Q: Which surface of the target does this binder cover?

A: The target is an archaeal archease, and the surface in question is a helix face bearing acidic residues and a tyrosine, together with neighboring strands. Every structure and binding outcome here is computed, not measured.

Q: The target sequence is: MSYEYLDHVADVEFKARGHTLKDLFFSAADALNDTIRGEIVILETTEKNLSVVGKNLEELLHNFLEEFLYLLDADNFLVSKITEFEIDEELKTINAKIVGDDAKNYVFTNDVKAITYNEMFVRKEGVGWACQVVLDV

The starting design, an 86-residue minibinder, is: SLEAEIAELEEFLRNLRHKVPEREREEAERRAEQVLAFIDEHRGDGVAATLRAFRAFRERHEREFGALRALERGLNHFERRLEAAA

Co-folded model of the target and the binder:
Amino acid sequence: MSYEYLDHVADVEFKARGHTLKDLFFSAADALNDTIRGEIVILETTEKNLSVVGKNLEELLHNFLEEFLYLLDADNFLVSKITEFEIDEELKTINAKIVGDDAKNYVFTNDVKAITYNEMFVRKEGVGWACQVVLDV
Amino acid sequence: SLEAEIAELEEFLRNLRHKVPEREREEAERRAEQVLAFIDEHRGDGVAATLRAFRAFRERHEREFGALRALERGLNHFERRLEAAA
């Protein structure tokens, strides 16, 4: 007599807004990082550069958010905040500086497994911007 | 540069065993060795040739690599960097 539990997918969805494209991407990054670490205060002992490209704004947002997951996996880097941010809407590029600390110094319970394209959009809304993202947690 | 991206991937792969649950460690090491072998086989190729070969390599091993989420994220990151450079 036996049984086993199988993995199953849980999702977190957020919608973010910003007056500028920069403000939008900051709001989305905050949503992701709050999902990962909640309200834990992260020290700012290390600085890193990010460089991201995409074919369109949705891919650019996806690739930008994926960098935070990659840095956590690869470098145990847990972001505190973005200190410099340049986005080029025409070229679909981002160059940014971020600060944070070694994740070993913290305990947190959420794990974001992927940034999905499911129901994702980036579009102008009124005088600003909006996006929607589904995270696989 | 391609050399820099390769070095980053190699370091990620060498540390992959520490990024997975203990029960997955042996498989992670085997898969990392497969990717390291791919890197060695294609060292010296241009960006476009490496990207084409890497995509074919990943497709060939889709189920094996897909079973290890941390590995897949590292491979996706490398592929995106090659796409940007191509």

Is it bad news to give the binder glutamate in place of Arg73 and tryptophan in place of His77?

A: Yes, predicted binding suffers, and the start remains the running best. Both positions lie in binder helix 4, but neither design is placed reliably on the target, so contacts cannot explain the loss.

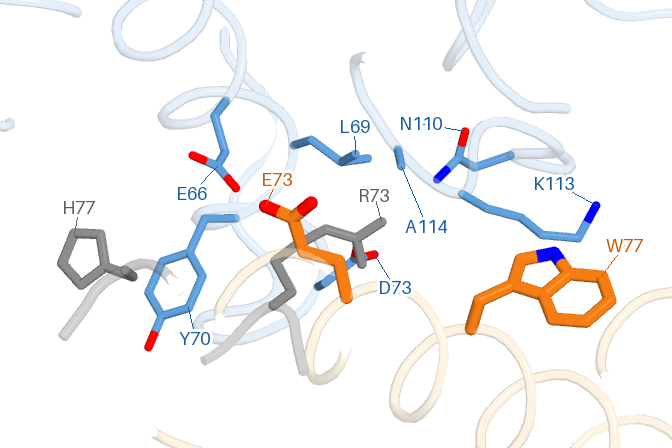
Glutamate in place of Arg73 and tryptophan in place of His77, old side chains gray and new ones orange, with target Glu66, Tyr70 and Asp73 in blue. Each close-up shows one of several predicted models, with close polar atoms joined by dashes; the text counts only contacts that most of the models share.

Q: Where does a mutant with isoleucine in place of Glu8 and glutamine in place of Arg73 stand?

A: Behind the running best in predicted binding. The changes remove charges from helices 1 and 4, but the binder's placement stays uncertain, and so does the cause.

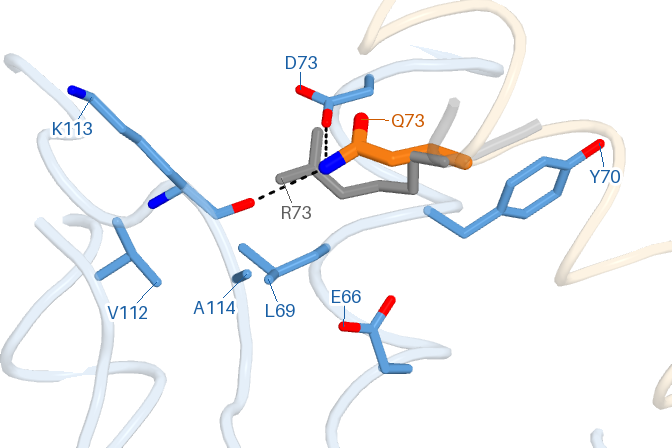
Glutamine in place of Arg73, with target Glu66, Leu69 and Asp73.

Q: With tryptophan in place of Glu8 and tyrosine in place of Arg69, binding stays about equal. True or false?

A: False; the mutant is predicted to bind worse. Aromatic rings replace charged groups in helices 1 and 4, again without a dependable complex to interpret.

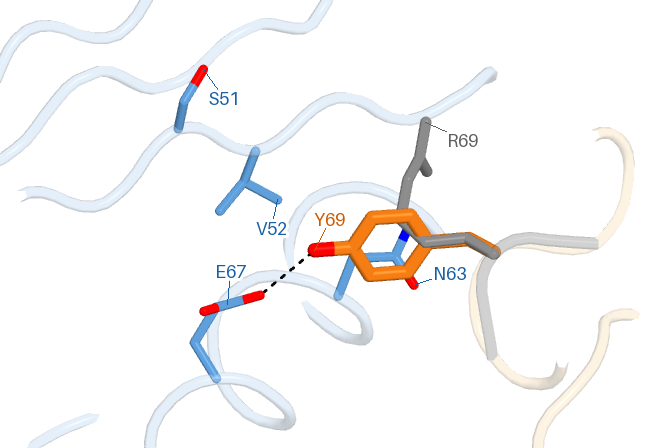
Tyrosine in place of Arg69, with target Ser51, Asn63 and Glu67, the old binder overlaid on the new pose.

Q: Alanine in place of Arg25 and glutamine in place of Arg80: keep, cut or indifferent?

A: Keep; predicted binding improves, and this becomes the running best. The binder now has a credible position. Gln80, in helix 4, hydrogen-bonds to the backbone of target Val53 and rests against target Asn63, while Ala25, in helix 2, makes no lasting contact. An amide suits exposed strand backbone, which may explain the gain, though neither change is tested alone.

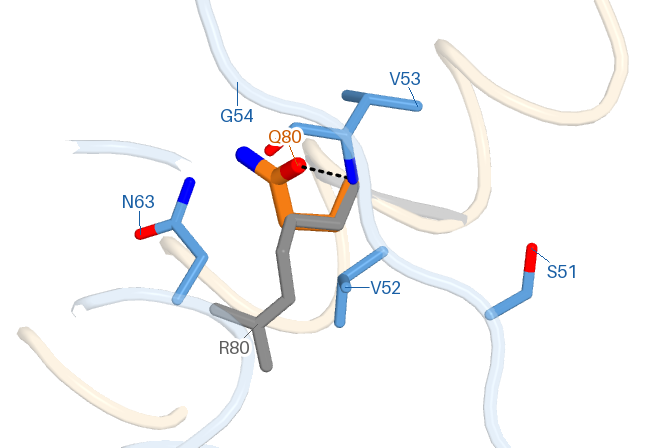
Glutamine in place of Arg80, with target Val53 and Asn63, the old binder overlaid on the new pose.

Q: Is valine in place of Ile39, with glutamate in place of Arg69, bad news?

A: No, good news: predicted binding rises, and both changes carry forward. Position 39, in helix 2, has no stable target contact either way. In helix 4, Arg69 lies against target Ala114, whereas Glu69 sits near the similarly charged target Asp136. Binder Arg73 also loses its salt bridge to target Glu66 and its packing with Tyr70, and binder His77 stops packing against target Glu67. These contacts do not explain the improvement.

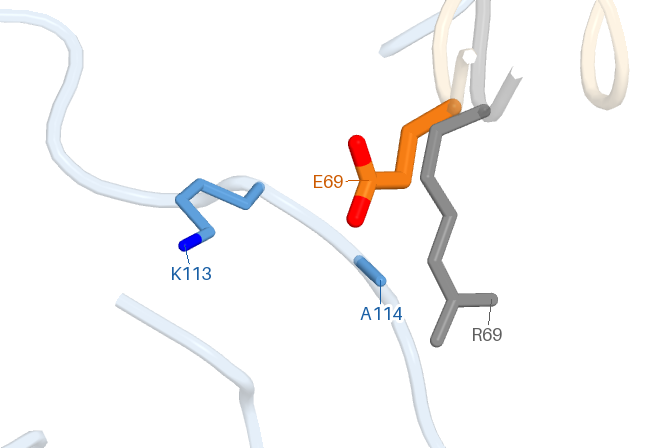
Glutamate in place of Arg69, with target Lys113 and Ala114.

Q: Where does proline in place of Glu8, with aspartate in place of Asn76, leave the binder?

A: Far behind the running best in the predictions, with no reliable placement. Beforehand, Glu8 hydrogen-bonds to target Tyr70, and Asn76, in helix 4, to target Asn63 and Glu66. Proline may distort helix 1, while aspartate gives up the amide's hydrogen-bond donor and could be repelled by Glu66.

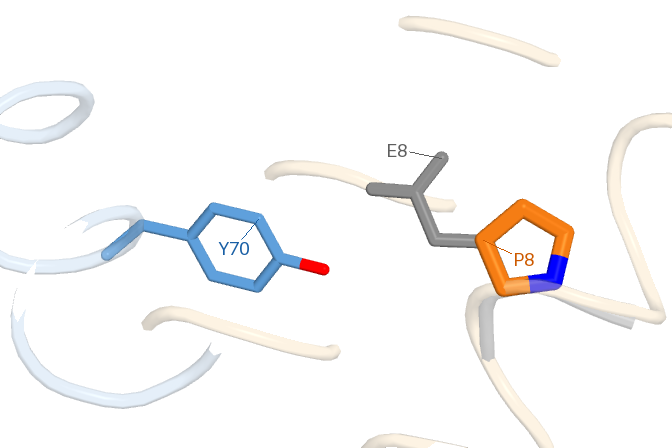
Proline in place of Glu8, with target Tyr70, the mutant overlaid on the earlier pose.

Q: A mutant with proline in place of Glu5 and arginine in place of Gln80 matches the running best. True or false?

A: False; its modelled binding is far worse, and its position becomes uncertain. Glu5 has no persistent target contact, but proline could disrupt helix 1. Arginine replaces the glutamine that fits against target Val52, Val53 and Asn63. Either change might contribute.

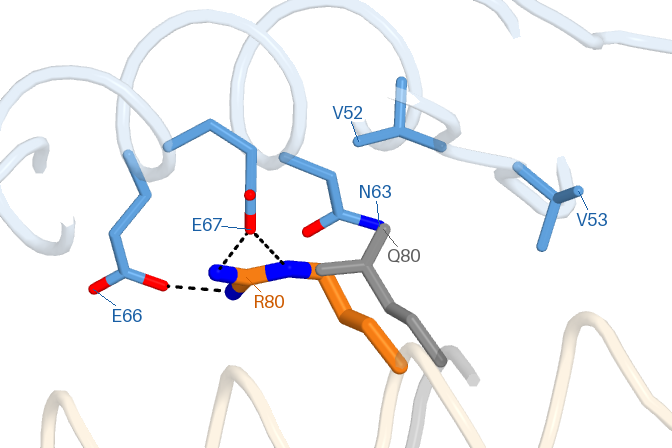
Arginine in place of Gln80, with target Val53, Asn63, Glu66 and Glu67.

Q: What is the call on valine in place of Ala70 and glutamate in place of Arg81?

A: Cut; predicted binding worsens greatly, and no trustworthy arrangement remains. In the running best these helix 4 residues only graze the target, Ala70 at Asp73 and Arg81 at Ser51. Turning a positive charge negative near an acidic surface is a plausible cause.

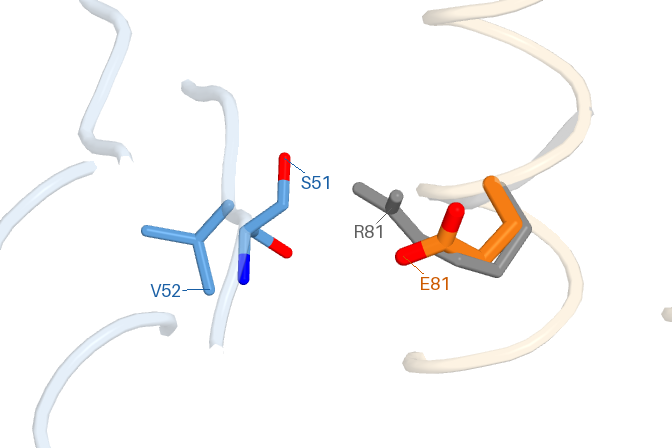
Glutamate in place of Arg81, with target Ser51 and Val52, the mutant overlaid on the earlier pose.

Q: Does binding suffer with aspartate in place of Arg73 and asparagine in place of Arg81?

A: Yes, the predicted loss is large, and the binder has no clear seat. Binder Arg73 lies along target Glu66 and Leu69, forms a salt bridge with target Asp73 and hydrogen-bonds to the backbone of target Lys113. Aspartate is probably too short for that role and brings a repelling charge. Losing Arg81 may add to the damage.

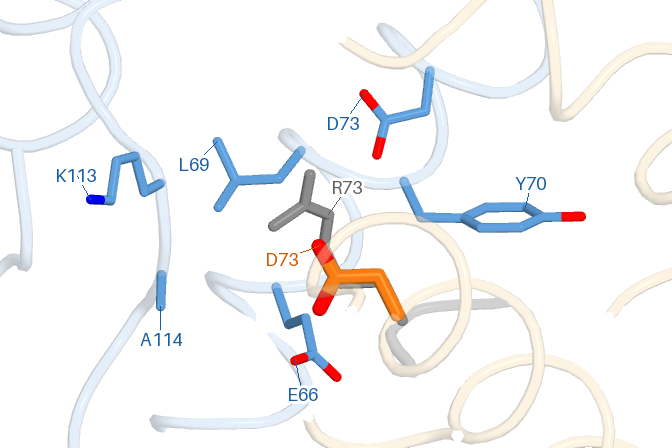
Aspartate in place of Arg73, with target Glu66, Asp73 and Lys113, the mutant overlaid on the earlier pose.

Q: Where does valine in place of Ala70 stand when paired with arginine in place of Gln80?

A: About level in predicted binding, so the running best is unchanged. Val70 meets target Asp73 more fully than alanine does. Arg80 still touches target Asn63 but trades the strand contacts for salt bridges to target Glu66 and Glu67, while binder Asn76 loses its hydrogen bond to Asn63. Gains and losses may cancel. The result also casts suspicion on Pro5 and Glu81, the earlier partners of these changes.

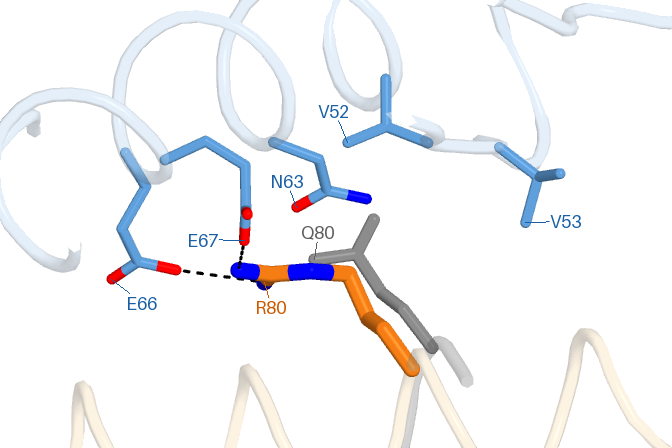
Arginine in place of Gln80, with target Asn63, Glu66 and Glu67.

Q: Alanine in place of Glu69 with arginine in place of Gln80 leaves binding about equal. True or false?

A: False; computed binding is worse. Ala69 removes the charge near target Asp136 and rests against target Lys113, and Arg80 again bridges to target Glu66 and Glu67. However, Gln80's strand contacts are gone, binder Arg73 stops packing against Glu66, and binder Asn76 loses its bond to target Asn63. The new contacts apparently fail to compensate.

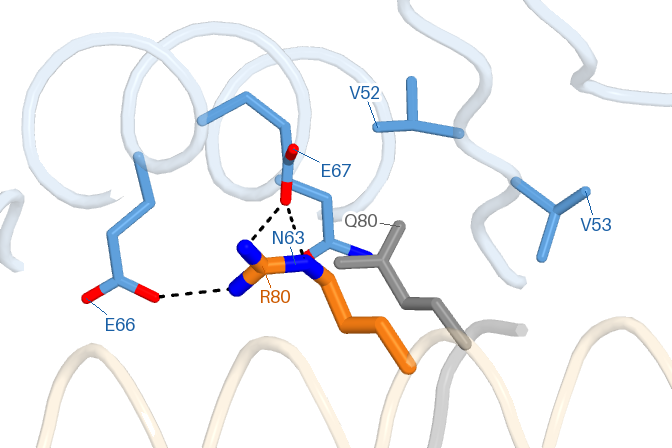
Arginine in place of Gln80, with target Val52, Val53, Glu66 and Glu67.

Q: Proline in place of Arg17 and leucine in place of Ala84: keep, cut or indifferent?

A: Keep; predicted binding improves greatly, making this the running best. Near the end of helix 4, Ala84 only brushes target Val53, whereas Leu84 nestles against Ser51, Val52 and Val53. Position 17, in helix 1, has no regular target contact before or after. Added hydrophobic packing is the likelier explanation, though proline could matter through the binder's shape.

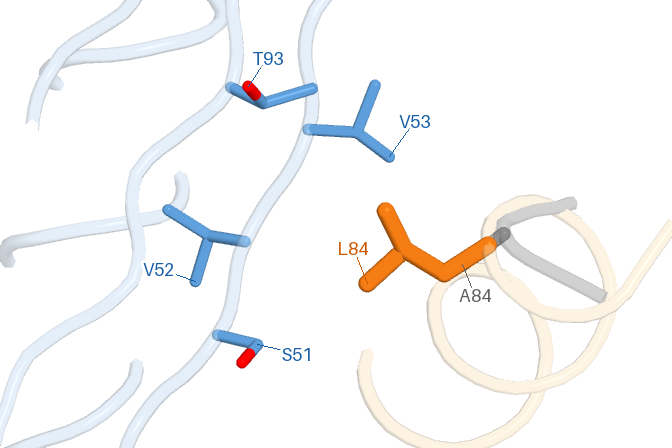
Leucine in place of Ala84, with target Ser51, Val52 and Val53.

Q: Is isoleucine in place of Glu8, with tryptophan in place of Leu84, bad news?

A: Yes, modelled binding falls sharply, and the placement becomes unreliable. Isoleucine's side chain cannot reproduce Glu8's hydrogen bond to target Tyr70, and tryptophan may be too bulky for the strand patch that leucine covers.

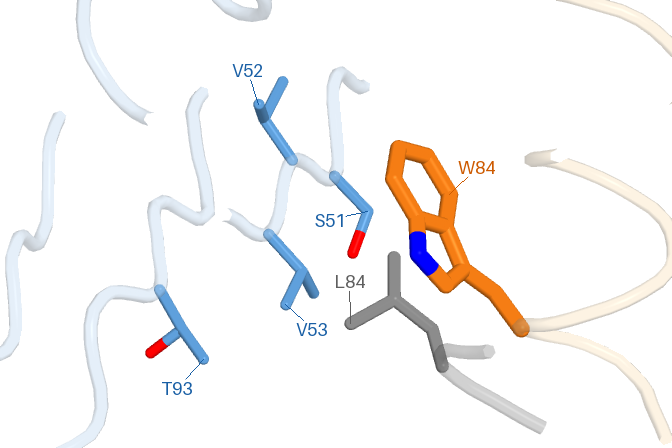
Tryptophan in place of Leu84, with target Ser51, Val53 and Thr93.

Q: How does leucine in place of Phe12, with glutamine in place of Arg73, compare with the running best?

A: It is predicted to fall far behind. Phe12, in helix 1, presses against target Tyr70 and Ala74, while leucine hardly reaches Tyr70. Gln73 retains contact with target Glu66 and the Lys113 backbone but loses target Leu69 and the Asp73 salt bridge. Binder Glu8 and Glu69 gain some packing, but Glu8 nears the like charge of target Asp75, and Leu84 slips off target Val52. Both replacements probably cover the target helix less well.

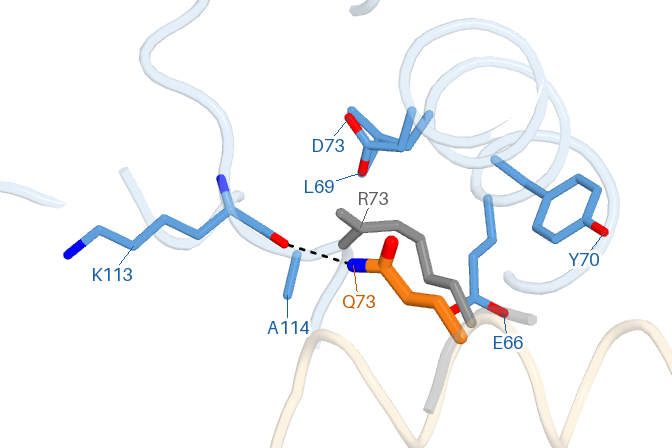
Glutamine in place of Arg73, with target Glu66, Leu69, Asp73 and Lys113.

Q: Tyrosine in place of Glu8 and histidine in place of Asn76 make little difference. True or false?

A: False; the mutant is expected to bind far worse. Tyr8 exchanges the hydrogen bond to target Tyr70 for packing there and a bond to target Asp75. His76 bonds to target Asn63 but no longer to Glu66. Binder Arg73 gains a salt bridge to Glu66 and contact with Tyr70, while Gln80 loses packing with target Val53 and Arg81 its bond to the target Ser51 backbone. The larger rings may ease the binder away from the strand.

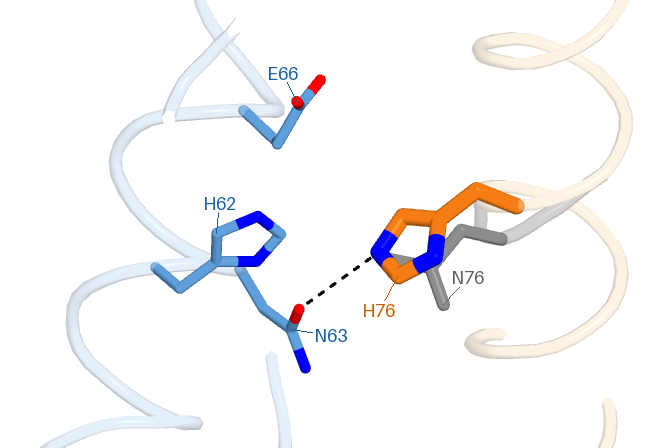
Histidine in place of Asn76, with target His62, Asn63 and Glu66.

Q: What is the call on arginine in place of both Glu8 and Leu84?

A: Cut; predicted binding is far worse, with no convincing placement. Position 8, the partner of target Tyr70, reverses its charge, and position 84 brings a charge to the target's valines. The latter seems a poor match, but the effects cannot be separated.

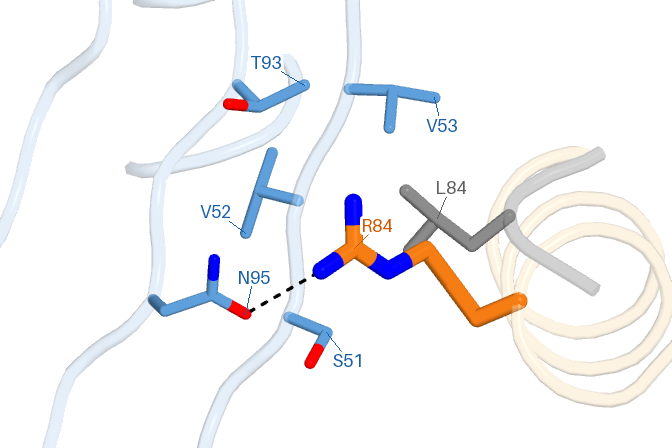
Arginine in place of Leu84, with target Ser51, Val52 and Val53.

Q: Which design is best overall?

A: The one combining proline in place of Arg17, alanine in place of Arg25, valine in place of Ile39, glutamate in place of Arg69, glutamine in place of Arg80 and leucine in place of Ala84. It is predicted to bind far better than the start, through a confidently modelled interface.

Its sequence is: SLEAEIAELEEFLRNLPHKVPEREAEEAERRAEQVLAFVDEHRGDGVAATLRAFRAFRERHEREFGALEALERGLNHFEQRLELAA

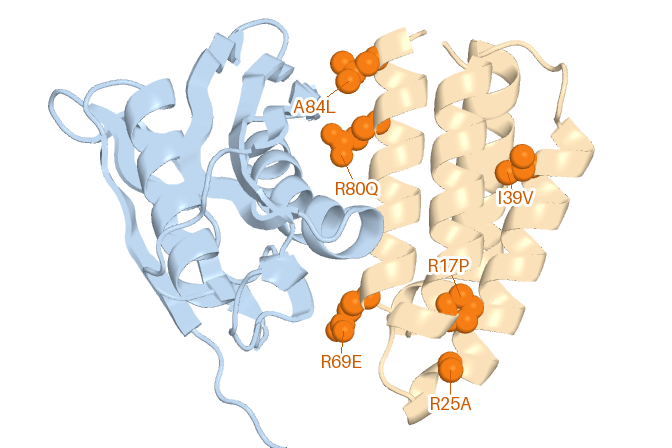
The final complex, target pale blue and binder pale orange, with side chains that differ from the start as orange spheres.

Q: What does this target want from a binder?

A: The predictions favor helix 4 spanning the target's acidic helix and adjacent strand. At the strand, they favor a medium-sized hydrophobic residue, Leu84, and an amide, Gln80, that bonds to the target backbone. At the helix, they favor long positive side chains and hydrogen-bond donors: binder Arg73 for target Asp73, binder Asn76 for target Asn63 and Glu66, and binder His77 and Arg81 for target Glu67. Helix 1 adds aromatic Phe12 and hydrogen-bonding Glu8, both meeting target Tyr70.

They disfavor mutants with acids at binder positions 73, 76 or 81, proline early in helix 1, replacements for Glu8, or tryptophan or arginine at 84. Restoring Arg80 brings no predicted gain, even where it forms salt bridges. Since all changes come in pairs, these preferences for individual positions remain inferences.